User: The target is an SCP2 domain-containing protein from Acidithiobacillus thiooxidans: MDRFLSIPWMEAYAAHCSADESLAVALKGFNASIEYGWLDKDHPNIYLTLVNGLPQDISETPPQKALLRVHASQETWMRIHQRELSGKKAFLTQELQFRGSMLTLLKYMDPFNTTFRRMGDIPATF

The starting binder is a nanobody: QVQLQESGGGLVQAGGSLRLSCAASGNSEPLLVLGWYRQAPGKEREFVAAITIGGTTYYADSVKGRFTISRDNAKNTVYLQMNSLKPEDTAVYYCASVGSGYWGQGTQVTVSS

The predicted pose of the binder on its target:
Amino acid sequence: MDRFLSIPWMEAYAAHCSADESLAVALKGFNASIEYGWLDKDHPNIYLTLVNGLPQDISETPPQKALLRVHASQETWMRIHQRELSGKKAFLTQELQFRGSMLTLLKYMDPFNTTFRRMGDIPATF
Amino acid sequence: QVQLQESGGGLVQAGGSLRLSCAASGNSEPLLVLGWYRQAPGKEREFVAAITIGGTTYYADSVKGRFTISRDNAKNTVYLQMNSLKPEDTAVYYCASVGSGYWGQGTQVTVSS
């Protein structure tokens, strides 16, 4: 069992999401890197790069491409992972802090919400 | 700098209604997501409702069916119609531009039993 948002955890998570054909269709056209991070822990940020909605790279090194940032406290990440709080609701309550193109977020809100729900399918330590 | 100004708060009996307004000014770009939040004494601020510039609405479970959020883009204003008010709705209500860090100063809503 890997730490939430570690490289090995993210590798399993990204593979799991890319195997979902309806999610792959919904994310077609999405080209950006997503920075996942922590508001209250000293863990490194993790970067998932998507090209046409498919995972291309997972790194702890910031890319120089268009970037969307999502950060939360450990408690918020645990509630998302346990499906007690959806990604959409976490964004609206501002428990999940977003930086980046709001137009892009609104365009892909539903598939992003699904990806947050899929986090609970991959076991994690915190 | 973006400024958000709430109005329409007050004292109302349980079962009554209030309409809150929030006028935005100073924004050079349209505010894409506007929302209402509330904070009761001794509690953390909680989400109430939000509306996108395209008109999509979101509600906390505790207010669904009783509250309606709307916006008038020409007036740069967001509204919260609050019906069937309960004492549990007593709070300071804040307007916010979601994801941008802009907040109003708040308006008090008090619902007496």

Where do they meet?

Advisor: At a mostly helical, largely hydrophobic patch. All structures and binding outcomes here are computational predictions, not measurements. Residues are numbered sequentially along each chain, not by an antibody scheme.

In the binder's CDR1 loop, L32 rests on target M102 and L103, and V33 on target M102 and L106. Y58 in CDR2 lies against target K88 and L92, and V98 in CDR3 meets target F91. The framework contributes too: Y37 touches target T93 and hydrogen-bonds to target Q94 and the L92 backbone, F47 covers target L92 and T93, and W103 meets target Q94.

User: With that as the baseline, what does Y to V at position 58 do?

Advisor: Predicted binding is reduced. The tyrosine lies against target K88 and L92, whereas the valine mutant has no reliable placement. Valine is probably too short to cover both the leucine and the lysine's hydrocarbon stem.

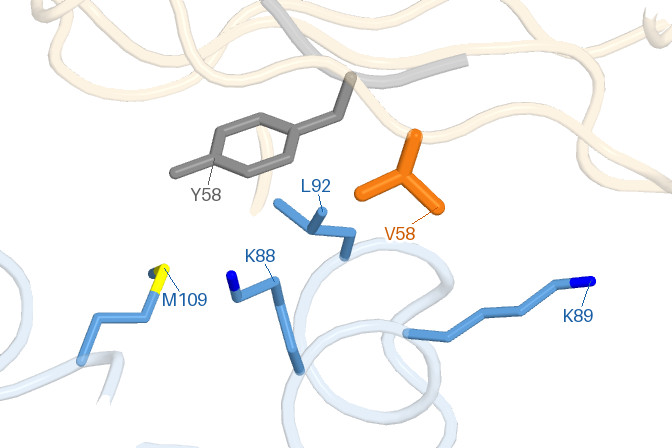
Y to V at position 58, with the old side chain gray, the new one orange, and target K88, K89, L92 and M109 blue. Throughout, dashed lines are the polar contacts of just the one model drawn; the text counts only contacts that most of the models share.

User: And T to S at position 52?

Advisor: This mutant is a poorer predicted binder, with an uncertain pose. The CDR2 threonine only grazes target L106, but the methyl group that serine lacks may help with packing or loop shape.

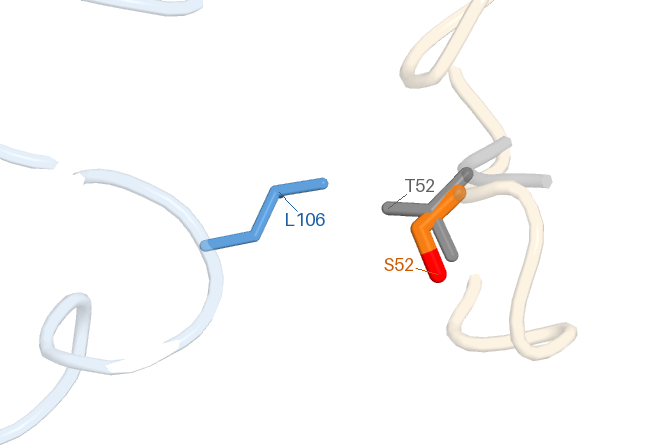
T to S at position 52, beside target L106.

User: What about V to L at position 33?

Advisor: Predicted binding is improved, and this becomes the baseline. Valine touches target M102 and L106, while leucine reaches target F91 instead. Its extra carbon plausibly gives it the length to pack against that aromatic ring while keeping the contact nonpolar.

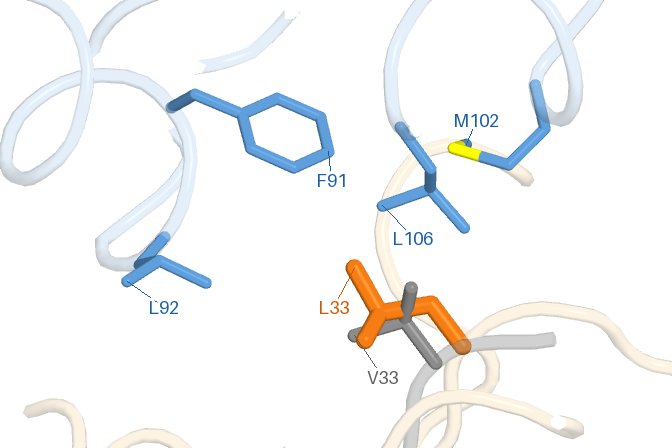
V to L at position 33, with target F91, L92, M102 and L106.

User: How does V to Y at position 98 fare?

Advisor: It gives a much poorer predicted binder. Valine sits against target F91, but with tyrosine no dependable complex emerges. The large, rigid ring may not fit the space available.

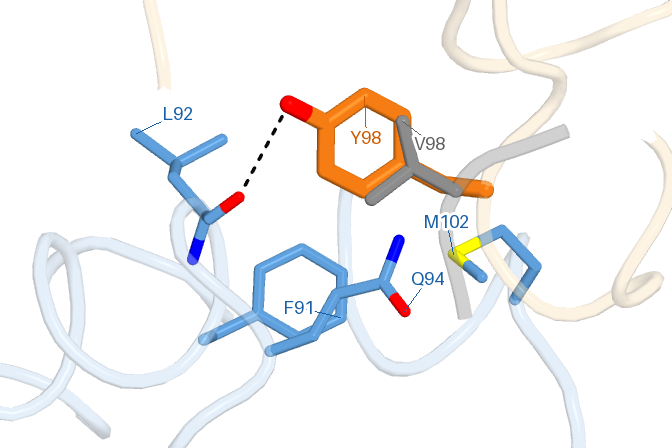
V to Y at position 98, with target F91, L92, Q94 and M102.

User: What happens with S to P at position 100?

Advisor: Predicted binding is reduced. Neither residue keeps steady contact with the target, yet binder Y37 loses its hydrogen bond to target Q94, and binder F47 loses contact with target T93. Proline restricts the backbone, so it may reshape CDR3 and shift how the framework sits.

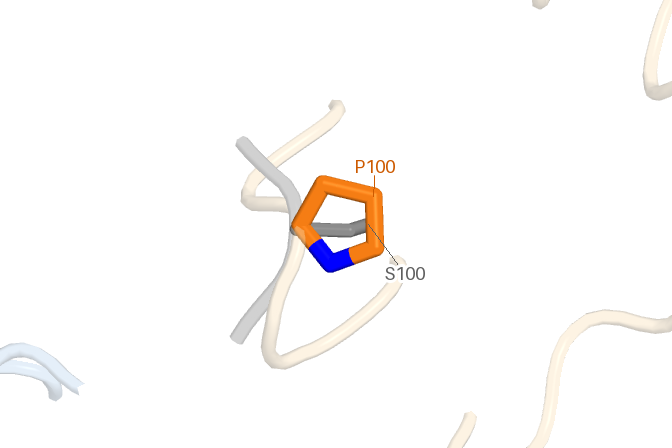
S to P at position 100, with no target residue near enough to show.

User: And G to M at position 99 with S to E at position 100?

Advisor: Predicted binding is greatly reduced. Binder G99 skims target F91, Q94, F98 and M102, while binder S100 has no lasting contact. The mutant cannot be placed reliably. Methionine could crowd a close approach, though its effect cannot be separated from the glutamate's.

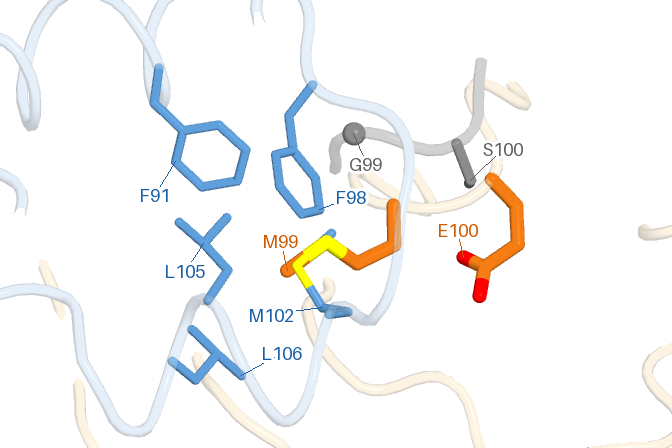
G to M at position 99 and S to E at position 100, overlaid on the baseline pose near target F91, F98 and M102.

User: What about A to N at position 96 with V to K at position 98?

Advisor: The pair makes a far poorer predicted binder, without a settled pose. In the baseline, the alanine brushes target Q94 and the valine meets target F91. Burying a charge beside that ring could be costly, but the larger, polar asparagine may also contribute.

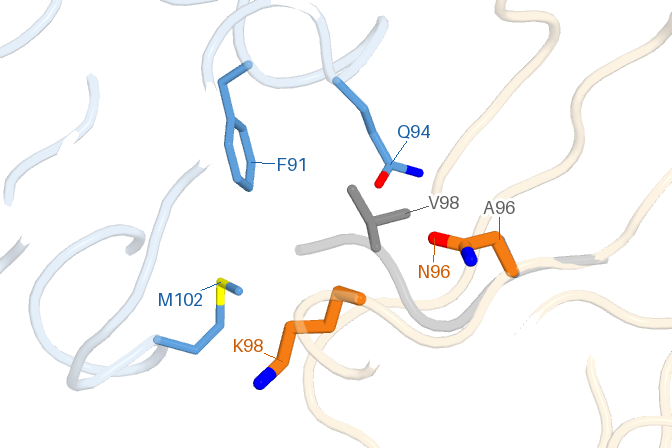
A to N at position 96 and V to K at position 98, overlaid on the baseline pose near target F91, Q94 and M102.

User: What does A to P at position 50 do?

Advisor: Predicted binding is sharply reduced, and the pose is uncertain. The alanine's faint contact with target L92 hardly explains this. Proline lacks a backbone amide hydrogen and may distort the strand leading into CDR2.

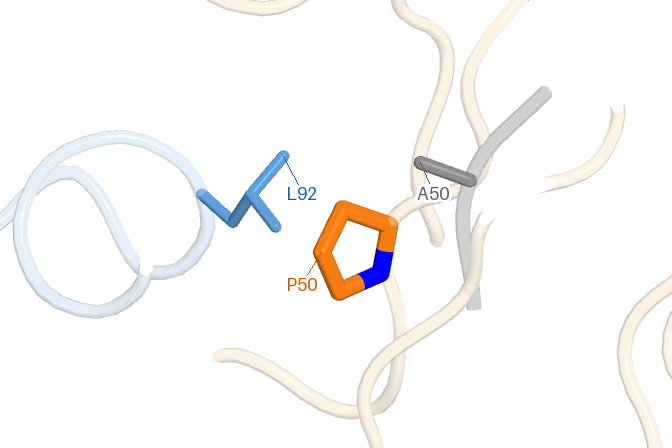
A to P at position 50, beside target L92.

User: And L to M at position 32 with V to H at position 98?

Advisor: This is a poorer predicted binder. Methionine keeps leucine's contact with target M102 but loses L103. Where valine meets only target F91, histidine touches F91, L92 and Q94 and hydrogen-bonds to the F91 and L92 backbones. Added contacts need not help: they may fail to repay the cost of burying a polar ring, although either substitution could be responsible.

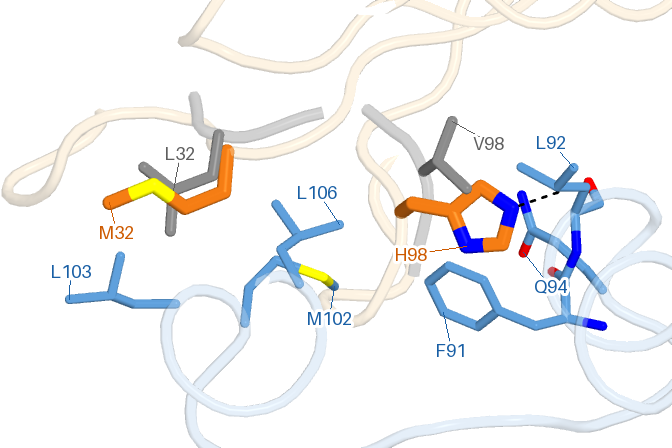
L to M at position 32 and V to H at position 98, with target F91, L92, Q94, M102 and L103.

User: How about L to A at position 32?

Advisor: The mutant is a better predicted binder and becomes the baseline, retaining L33. Alanine keeps contact with target M102 and gives up L103, while binder L33 gains contact with target L106. Trimming this side chain may let its neighbor settle more snugly.

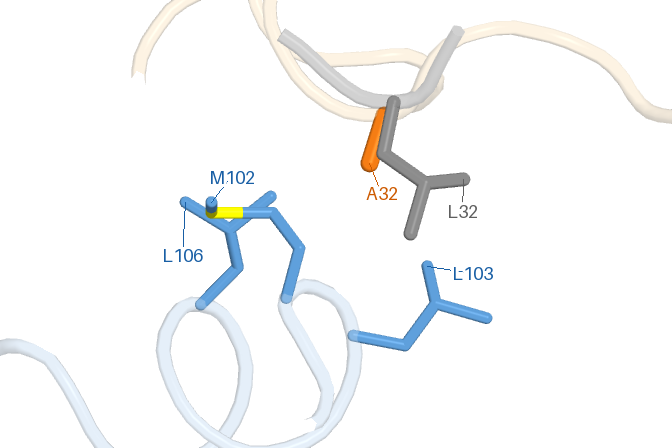
L to A at position 32, with target M102, L103 and L106.

User: What follows from A to S at position 32 with Y to K at position 58?

Advisor: Predicted binding is greatly reduced. The alanine rests on target M102 and the tyrosine on target K88 and L92, but the mutant has no trustworthy pose. Serine adds polarity at a nonpolar contact, and lysine may repel target K88. Either could matter.

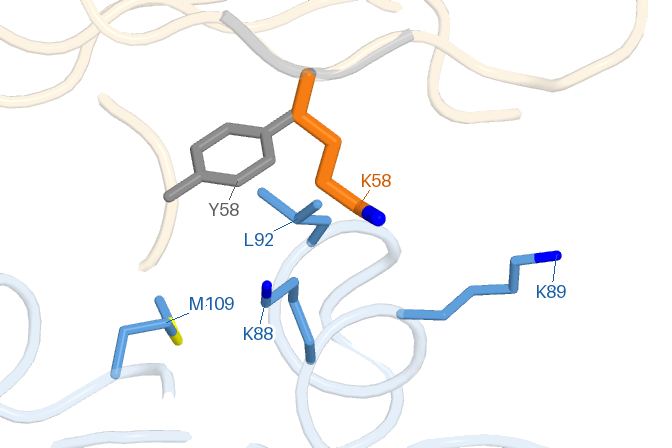
Y to K at position 58, overlaid on the baseline pose near target K88, K89, L92 and M109.

User: And Y to T at position 58?

Advisor: That yields a much poorer predicted binder. Threonine still touches target L92 but loses K88. Together with the valine mutant, this suggests that short, branched side chains cannot replace the ring's reach and broad face.

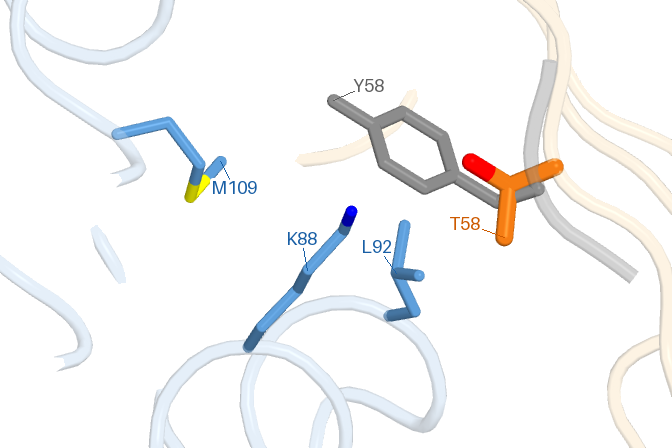
Y to T at position 58, with target K88, L92 and M109.

User: What about A to G at position 32 with V to Y at position 98?

Advisor: Predicted binding is strongly reduced. The original residues meet target M102 and F91 respectively, while the mutant's placement is unresolved. Tyrosine was already unfavorable alone on an earlier baseline, so this says little about glycine.

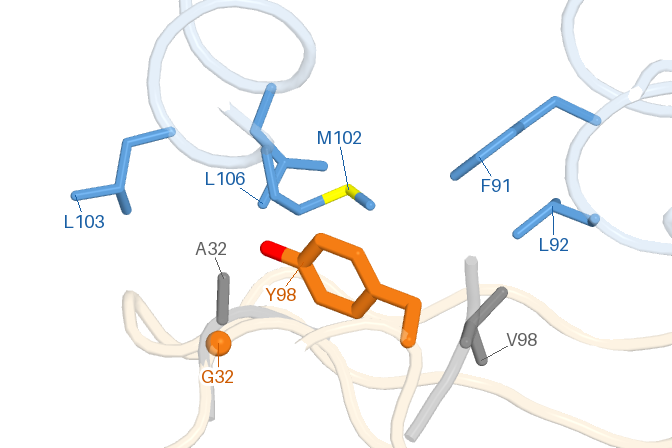
A to G at position 32 and V to Y at position 98, overlaid on the baseline pose near target F91, M102 and L103.

User: How does G to D at position 99 fare?

Advisor: It is a far poorer predicted binder, with no clear docking position. Glycine lightly touches target Q94, F98, R99 and M102. There may be little room for a side chain here, particularly a charged one that must shed water.

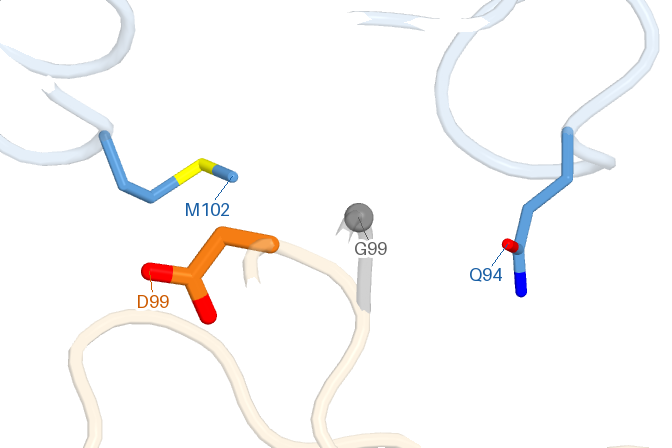
G to D at position 99, overlaid on the baseline pose near target Q94 and M102.

User: And L to Y at position 33?

Advisor: Predicted binding is greatly reduced. Leucine fits against target F91 and L106, whereas tyrosine leaves the pose in doubt. Its ring and hydroxyl probably bring too much bulk or polarity to this hydrophobic spot.

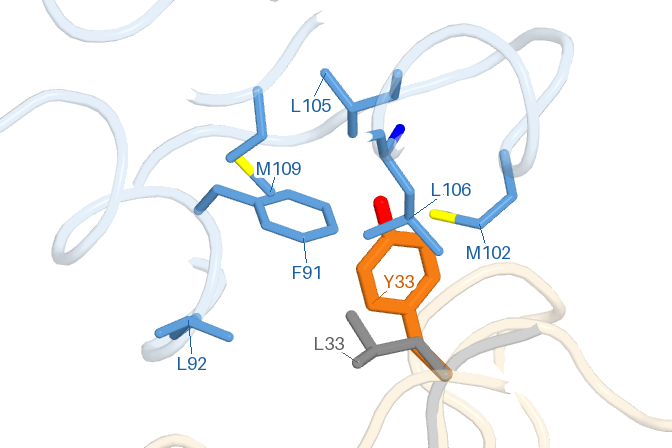
L to Y at position 33, overlaid on the baseline pose near target F91, M102 and L106.

User: What about L to F at position 33 with G to R at position 99?

Advisor: This mutant is a much poorer predicted binder and lacks a reliable pose. Phenylalanine may crowd leucine's place against target F91 and L106, and arginine may not fit where glycine skims target Q94 and M102. Neither effect is isolated.

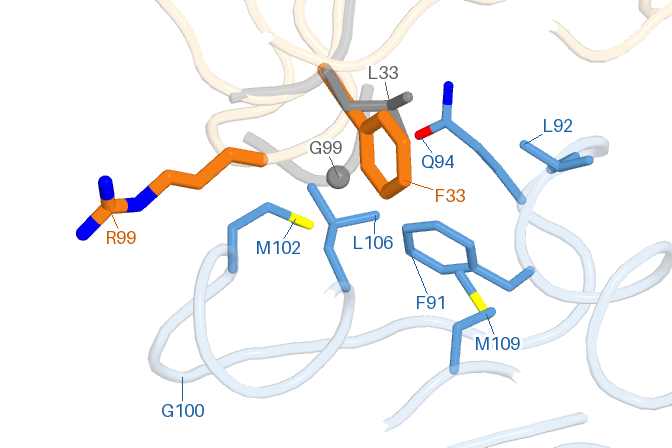
L to F at position 33 and G to R at position 99, overlaid on the baseline pose near target F91, Q94, M102 and L106.

User: And S to T at position 28 with P to D at position 30?

Advisor: Predicted binding is greatly improved, making this the baseline. Neither original residue has a steady target contact. The threonine just brushes target L103, and the aspartate has no consistent partner. Between them, however, binder E29 now lies against target S101 and hydrogen-bonds to it and to the target M102 backbone. Replacing proline may free CDR1 to present the glutamate's carboxylate, but neither substitution can be credited alone.

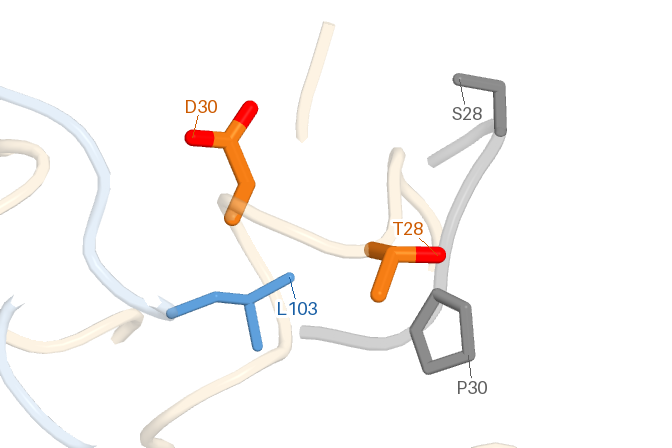
S to T at position 28 and P to D at position 30 near target L103, with the earlier binder overlaid on the mutant's pose.

User: Which design is best overall?

Advisor: It carries S to T at position 28, P to D at position 30, L to A at position 32 and V to L at position 33, all in CDR1. It is a far better predicted binder than the start, with a confidently modelled interface.

Its sequence is: QVQLQESGGGLVQAGGSLRLSCAASGNTEDLALLGWYRQAPGKEREFVAAITIGGTTYYADSVKGRFTISRDNAKNTVYLQMNSLKPEDTAVYYCASVGSGYWGQGTQVTVSS

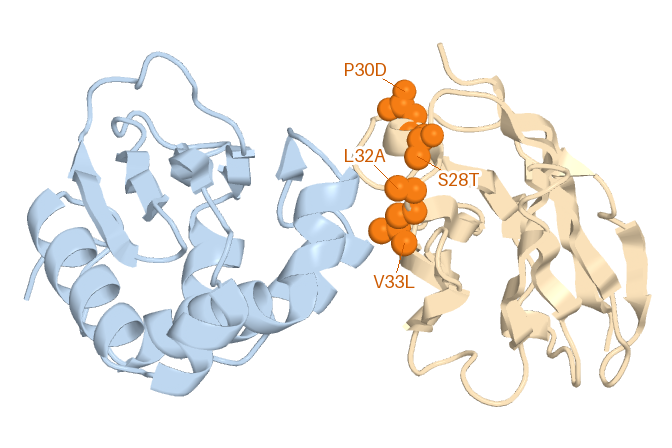
The final complex, with the target pale blue, the binder pale orange and side chains differing from the start as orange spheres.

User: What does this target want from a binder?

Advisor: The predictions favor modestly sized nonpolar side chains against its hydrophobic patch: small A32 on target M102 and L103, longer L33 on target F91, M102 and L106, and compact V98 on target F91. They also favor keeping Y58's ring across target K88 and L92, T52 against target L106, and glycine at binder position 99.

Polar contacts complement that packing. With T28 and D30 flanking it, binder E29 hydrogen-bonds to target S101 and the M102 and L103 backbones. Among the framework aromatics, Y37 hydrogen-bonds to the target L92 backbone, F47 covers target L92 and T93, and W103 meets target Q94. No mutant tests alternatives to E29 or these aromatics.

In the binder, the predictions disfavor tyrosine at 33 or 98, short side chains at 58, serine at 52, aspartate at 99 and proline at 50 or 100. Lysine at 58 or 98, phenylalanine at 33 and long side chains at 99 also look unfavorable, though that evidence comes only from paired substitutions.